Designing a minibinder against bacterial tyrosyl-tRNA synthetase

The target was bacterial tyrosyl-tRNA synthetase, the enzyme that attaches tyrosine to its tRNA. The sequence used may cover only part of the protein.

Target sequence: MRKTIPFLFLLLLSLSAMAQKHCISGYVMDAAIEASNILFGKSTKEGLEKLDEATFLDIFDGVPQEHITRTDLEAGIPIVDFMAVNTQIFPSKGEARKMTQANGVSVNKEKVTLDKMMTPEDLIDGKYILMQKGKKNYYLVVVE

Starting binder, 63 residues: DEPEAIQEMLRRFRRAVRRGDPQEARNVKIDIIFEAIGRGLSPEEIRQLLMEFERIVEEELSS

The predicted pose of the binder on its target:
Amino acid sequence: MRKTIPFLFLLLLSLSAMAQKHCISGYVMDAAIEASNILFGKSTKEGLEKLDEATFLDIFDGVPQEHITRTDLEAGIPIVDFMAVNTQIFPSKGEARKMTQANGVSVNKEKVTLDKMMTPEDLIDGKYILMQKGKKNYYLVVVE
Amino acid sequence: DEPEAIQEMLRRFRRAVRRGDPQEARNVKIDIIFEAIGRGLSPEEIRQLLMEFERIVEEELSS
């Protein structure tokens, strides 16, 4: 039976909408620009968690990694200790404190203050925390 | 949040690849991916963006 033409037409329309939104570089970039009013930092963790692990690691290929234990994280770690003691993101607590006070530290793309406690609530996929100092210095913390 | 911001980021990415600056290329790629996530692009759309970055790298390295 040839009654599938309406279905194929609807399928092509949905693929066209995806292509308009997704794969032609102008349309993909325009869609990203138009959605820019969405709060950026709050949806970042949720968006990363929707990706499979291979895709997640591909995004951060070449980013420096630090490693901590889940046990230490479960106890709660003050942000300055996390960055300068549990990891080597900063060479000293003094430098970590200064950068944090200057609004130069982000956890999962959200700026943090000196009172931040790192806990398992900060985990992406139960395994990762994305740290950033300044605009361009990313660190992927792997929690084992 | 200008309509042209992402297009400028793609131009930065292409230039960084052309110059052989892998750190800048990586940073710009990450910035674009986070912009896409913040705009609500799906996992499949994110994977397509990653493929687009690889296509750009191939184009620039073949010239």

The site on the target combined hydrophobic residues (L48, L51, I59, F60, L130, Y138) with charged ones such as D58, K109 and K136, and a loop running from D61 to V63. The binder met it mainly through helices 2 and 3.

All structures and binding effects described here were predicted by a model, and none was measured. Each mutant was built on the current lead, initially the starting binder, and compared with it. Changed positions always refer to the binder.

1. The first mutant combined I to A at position 6, R to E at position 12 and R to H at position 26. Predicted binding was greatly reduced, and the binder could not be placed reliably. Binder R26 had rested against target G62, while R12 had sat near the like-charged target K136. Reversing that charge looked reasonable, but any benefit was hidden in the combination.

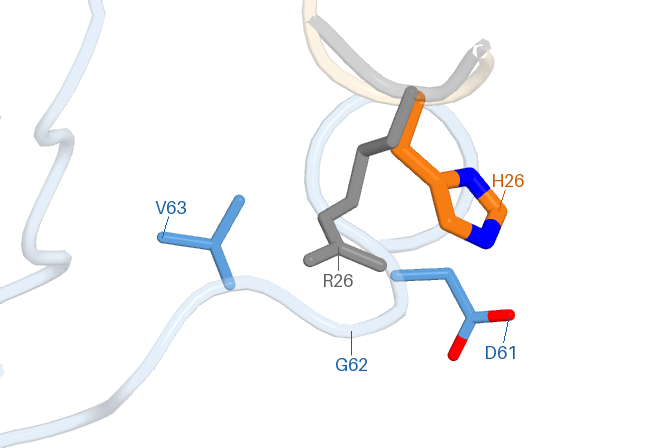
R to H at position 26, overlaid on the earlier pose, with the old side chain gray, the new one orange and target D61, G62 and V63 blue. In every panel, a dashed line is a polar contact in that particular model; only those that persist from model to model count as bonds in the text.

2. Next came I to F at position 6, E to K at position 35 and E to I at position 45. Computed binding went down. The binder shifted, but none of these positions held a stable contact before or after, so the contacts did not explain the loss.

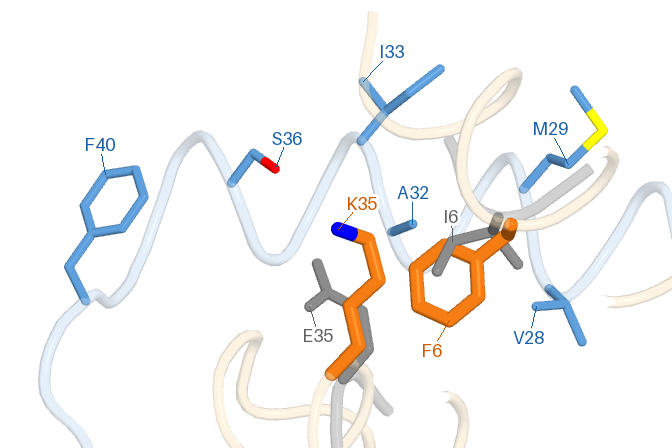
I to F at position 6 and E to K at position 35, with target M29, I33 and F40.

3. With I to A at position 30, E to D at position 35 and R to F at position 39, computed binding went down sharply. No dependable complex emerged. Only I30 had been in steady contact, against target F60 and Y138, making its truncation the likeliest cause.

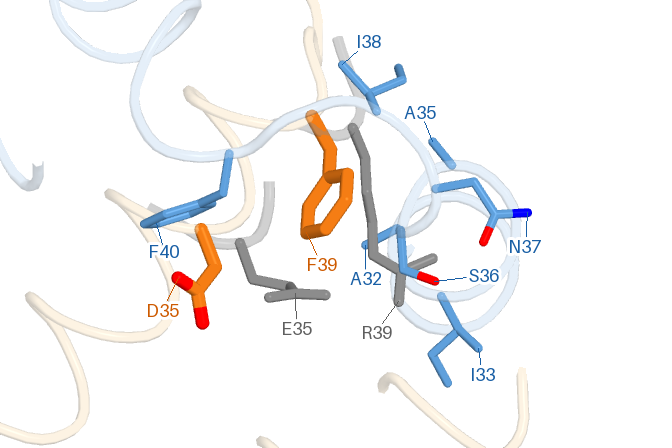
R to F at position 39 and E to D at position 35, overlaid on the earlier pose near target I33, S36 and F40.

4. This mutant carried A to E at position 36, P to L at position 43 and R to K at position 47. Predicted binding was much reduced, with the binder's placement uncertain. P43 had lain against target K50 and L51, and R47 against target T55, so helix 3 may have lost its footing.

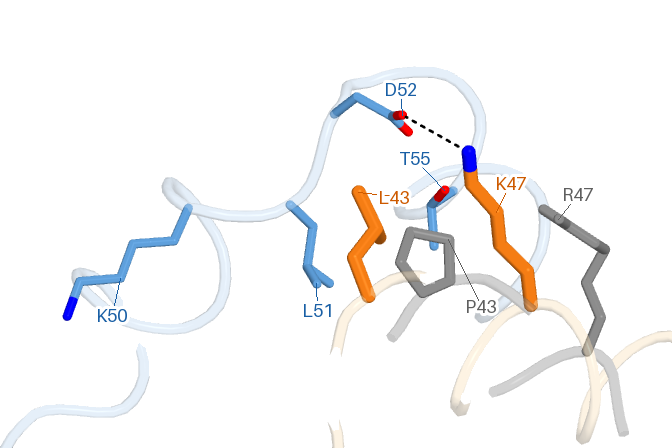
P to L at position 43 and R to K at position 47, with target K50, L51 and T55.

5. A single change, E to R at position 54, improved predicted binding. The glutamate had no steady partner, whereas the arginine formed a salt bridge with target D58. The binder also shifted, bringing its K29 against target I59. Offering a positive charge to an acidic part of the target probably accounted for the gain. This mutant became the current lead.

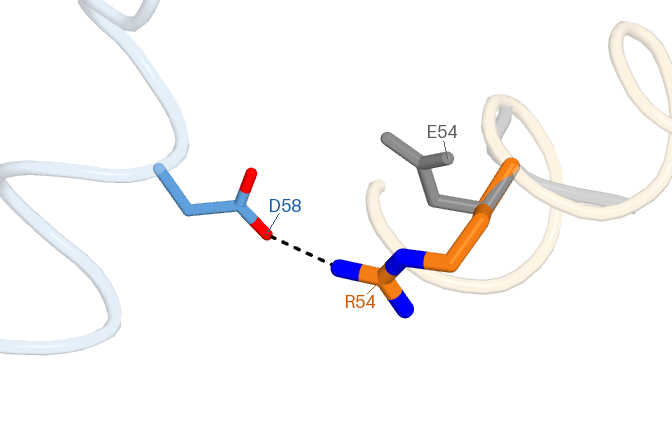
E to R at position 54 beside target D58, with the old binder overlaid on the new pose.

6. After I to V at position 30, computed binding went down a long way. Isoleucine had contacted target Y138. In the shifted complex, valine touched both target F60 and Y138, and binder N27 gained a hydrogen bond to the backbone of target K136. The contacts therefore did not explain the drop, though the smaller side chain may have filled the space less well.

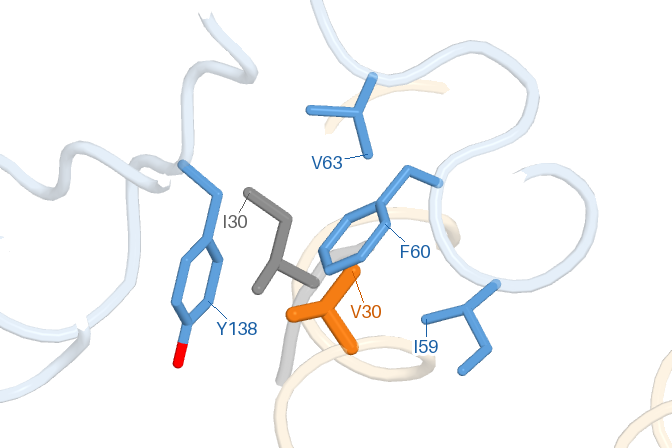
I to V at position 30, with target I59, F60, V63 and Y138.

7. E to R at position 2, F to H at position 34 and I to D at position 46 were tried together. Predicted binding was severely reduced, leaving no trustworthy pose. F34 had nestled among target T44, L48, F60, K109, L130 and Y138, and I46 had met target L51. Polar replacements probably suited these largely nonpolar surroundings poorly.

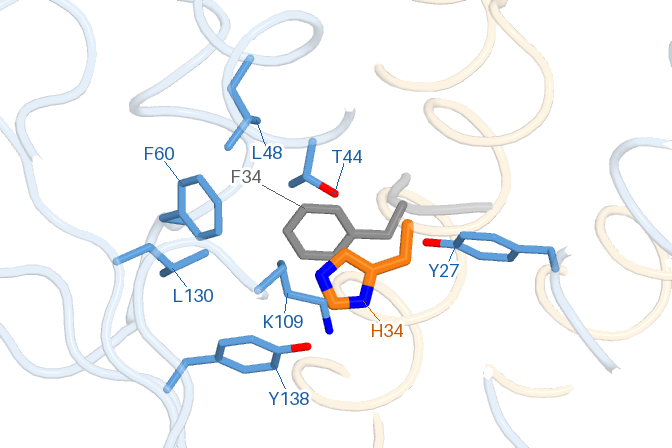
F to H at position 34, overlaid on the earlier pose among target L48, F60, L130 and Y138.

8. Changing E to R at position 35 left predicted binding essentially unchanged. Previously without a partner, this position now reached target I33, as did binder I6. Binder Q23 and N27 gained hydrogen bonds to target N137 and the K136 backbone, while binder K29 left target I59. The added contacts brought no net benefit, and the change was not kept.

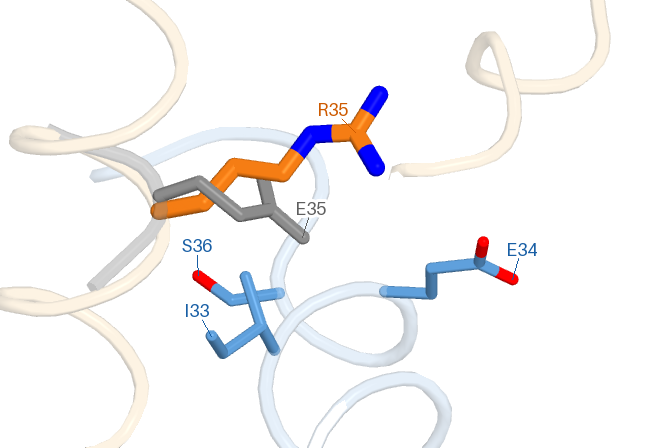
E to R at position 35 near target I33, E34 and S36, with the old binder overlaid on the new pose.

9. The next mutant had R to E at position 26 and R to D at positions 39 and 54. Computed binding went down steeply. Position 54 lost its salt bridge to target D58, position 26 lost target V63, and binder K29 let go of target D58 and I59. New salt bridges elsewhere did not compensate. Repulsion from target D58 and D61 was a plausible cause.

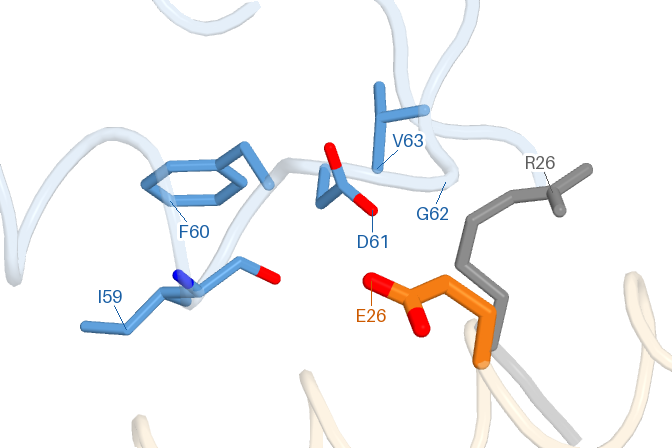
R to E at position 26 near target D61, G62 and V63, with the old binder overlaid on the new pose.

10. With E to I at position 35, predicted binding was about the same. Neither side chain held a stable contact with the target, consistent with a tolerant position. The current lead stayed in place.

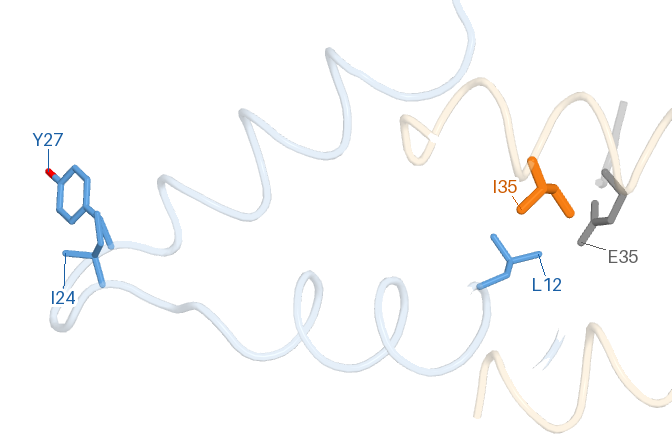
E to I at position 35, with target L12, I24 and Y27.

11. Combining R to M at position 26, E to K at position 35 and R to N at position 39 reduced predicted binding. Methionine kept the contacts with target G62 and V63, while K35 and N39 only grazed target F40 and L15. Losing a positive charge near target D61 may have mattered, but that change was not tested alone.

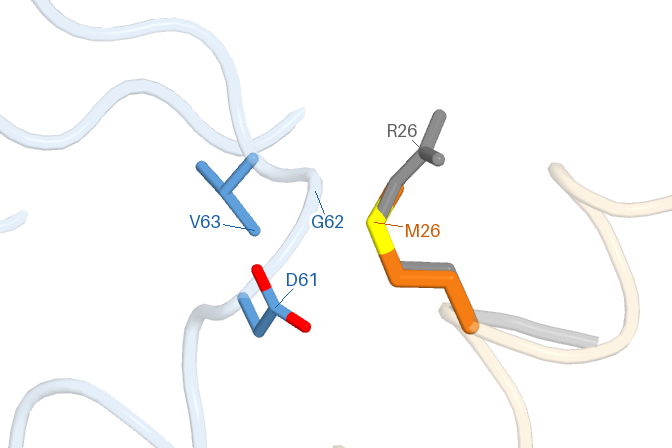
R to M at position 26 near target D61, G62 and V63, with the old binder overlaid on the new pose.

12. I to L at position 30 came with I to W at position 33 and G to W at position 38. Computed binding went far down, and the model found no convincing arrangement. Binder I30 and I33 had sat against target Y138 and I59, respectively. Altered branching and two bulky rings may have spoiled the fit of helix 2.

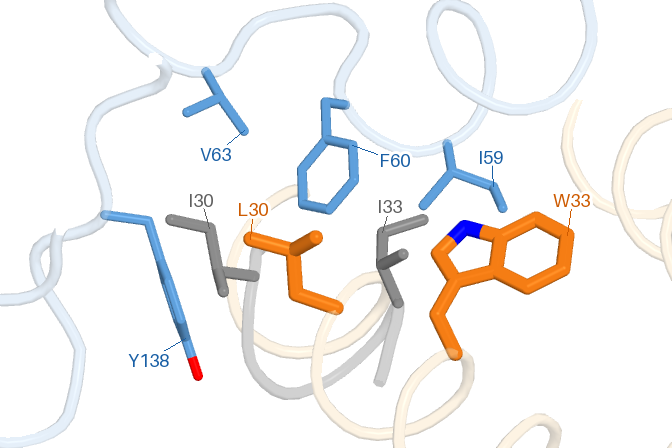
I to L at position 30 and I to W at position 33, with target I59, F60 and Y138.

13. Here the changes were K to V at position 29, G to Y at position 38 and L to Y at position 50. Predicted binding was heavily reduced, without a reliable pose. Binder K29 and L50 had both engaged target D58 and I59. Valine could not supply lysine's side-chain hydrogen bond, and the tyrosines may have crowded the interface.

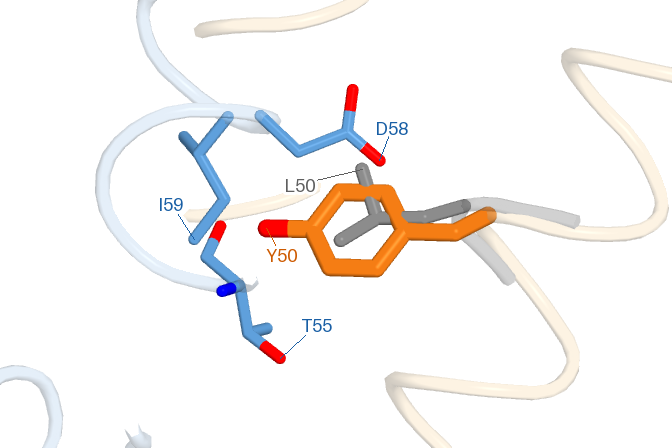
L to Y at position 50, overlaid on the earlier pose near target T55, D58 and I59.

14. On its own, I to M at position 46 greatly reduced predicted binding. Methionine still touched target L51, but the binder moved, its K29 losing target I59 and its E24 gaining a salt bridge to target K136. The branched, less flexible isoleucine may have seated helix 3 better.

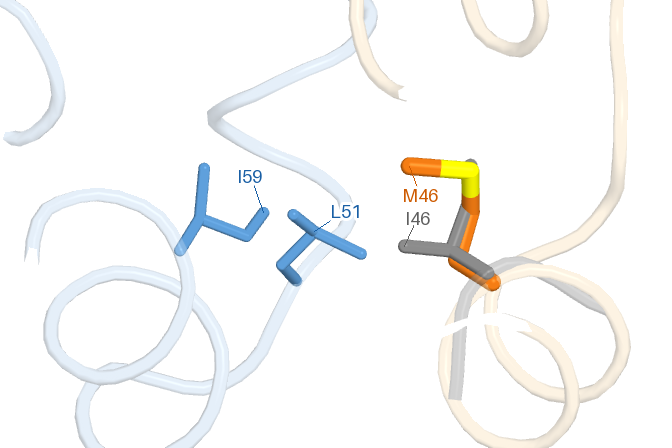
I to M at position 46 near target L51 and I59, with the old binder overlaid on the new pose.

15. Another mutant joined I to Q at position 30, P to A at position 43 and L to D at position 50. Computed binding went down drastically, and the binder had no clear placement. All three original residues had made packing contacts, including I30 with target Y138 and L50 with target D58 and I59. Glutamine and aspartate likely weakened that packing, and aspartate may also have repelled target D58.

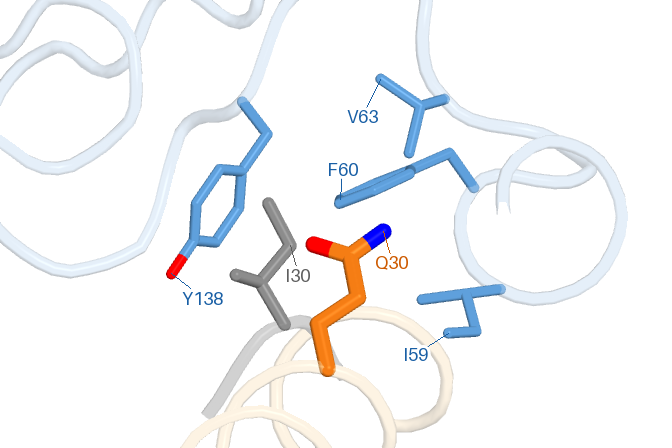
I to Q at position 30, with target I59, F60, V63 and Y138.

16. D to S at position 1, Q to H at position 23 and N to D at position 27 were tried together. Computed binding went up. Positions 1 and 23 had no steady partners before or after, position 27 stayed against target K136, and binder R26 lost target V63. An acid beside that lysine may have helped, although the contacts did not single out a cause. This became the current lead.

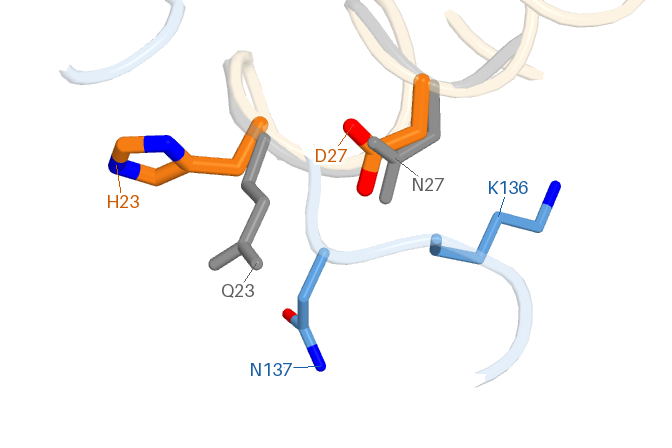
N to D at position 27 and Q to H at position 23, with target K136 and N137.

17. With R to K at position 26, F to Y at position 34 and I to Y at position 37, predicted binding was strongly reduced. Position 34 lost target F60 and Y138. Although Y37 gained a hydrogen bond to the backbone of target G47, binder I46 and R47 came away from target L51 and T55. The larger side chains may have pushed helix 3 out of place.

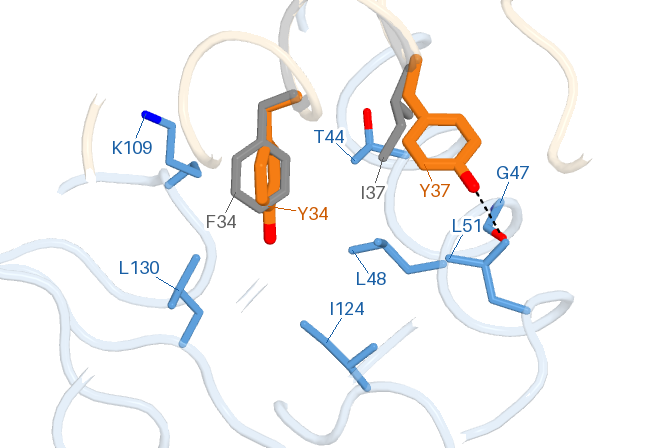
F to Y at position 34 and I to Y at position 37 near target T44, G47, L48 and K109, with the old binder overlaid on the new pose.

18. This mutant carried D to V at position 27, I to T at position 32 and S to A at position 62. Predicted binding was improved, and the changes were kept. Valine stayed against target K136, so that contact did not require an acid, while positions 32 and 62 remained without stable contacts. As the binder shifted, target K136 gained a backbone hydrogen bond from binder H23 and swapped its salt bridge from binder D31 to E24. Binder R26 regained target V63, while F34 lost target Y138. The rearrangement around the lysine may explain the gain, but no single change could be credited.

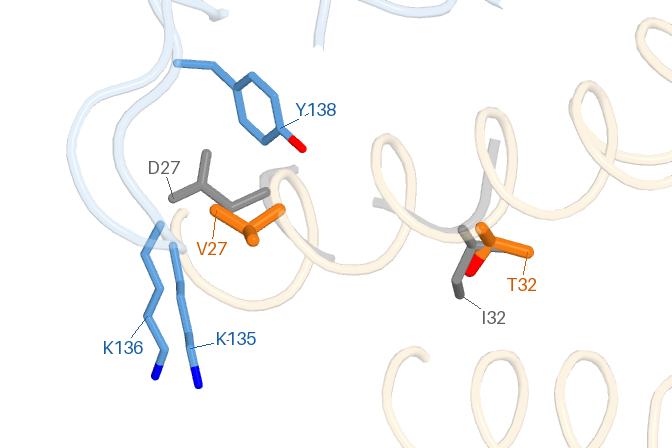
D to V at position 27 and I to T at position 32 near target K135, K136 and Y138, with the old binder overlaid on the new pose.

Mutant 18 was the best design overall, with a confidently modelled interface and predicted binding greatly improved over the start. It carried S1, H23, V27, T32, R54 and A62 as its new residues.

Final binder: SEPEAIQEMLRRFRRAVRRGDPHEARVVKIDTIFEAIGRGLSPEEIRQLLMEFRRIVEEELAS

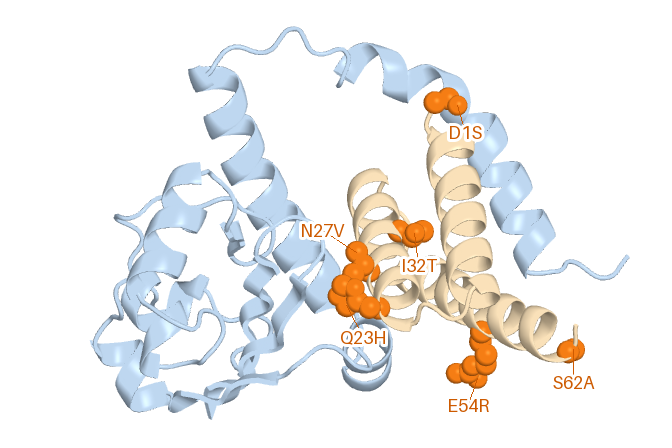
The whole final complex, with the target pale blue, the binder pale orange and side chains that differ from the start as orange spheres.

Against this target, the predictions favored a closely fitted hydrophobic face. Binder I30 lay against target F60 and Y138, F34 among target L48, F60 and L130, and I46 against target L51. Binder I33 and L50 covered target I59, with binder I37 and P43 extending the face toward target L48 and L51. Shape appeared to matter, since even valine at position 30 or methionine at position 46 was costly.

Around that face, the predictions favored positive binder side chains (R26, K29, R54) toward the target's acidic stretch from D58 to V63. R54 was the only gain isolated by a single change, although its salt bridge was not among the final contacts. Target K136 was served by binder H23, E24 and V27, while position 35 tolerated arginine or isoleucine without benefit. The things to avoid, judging from combined changes, were polar or bulkier residues in the hydrophobic face and acids facing target D58 and D61.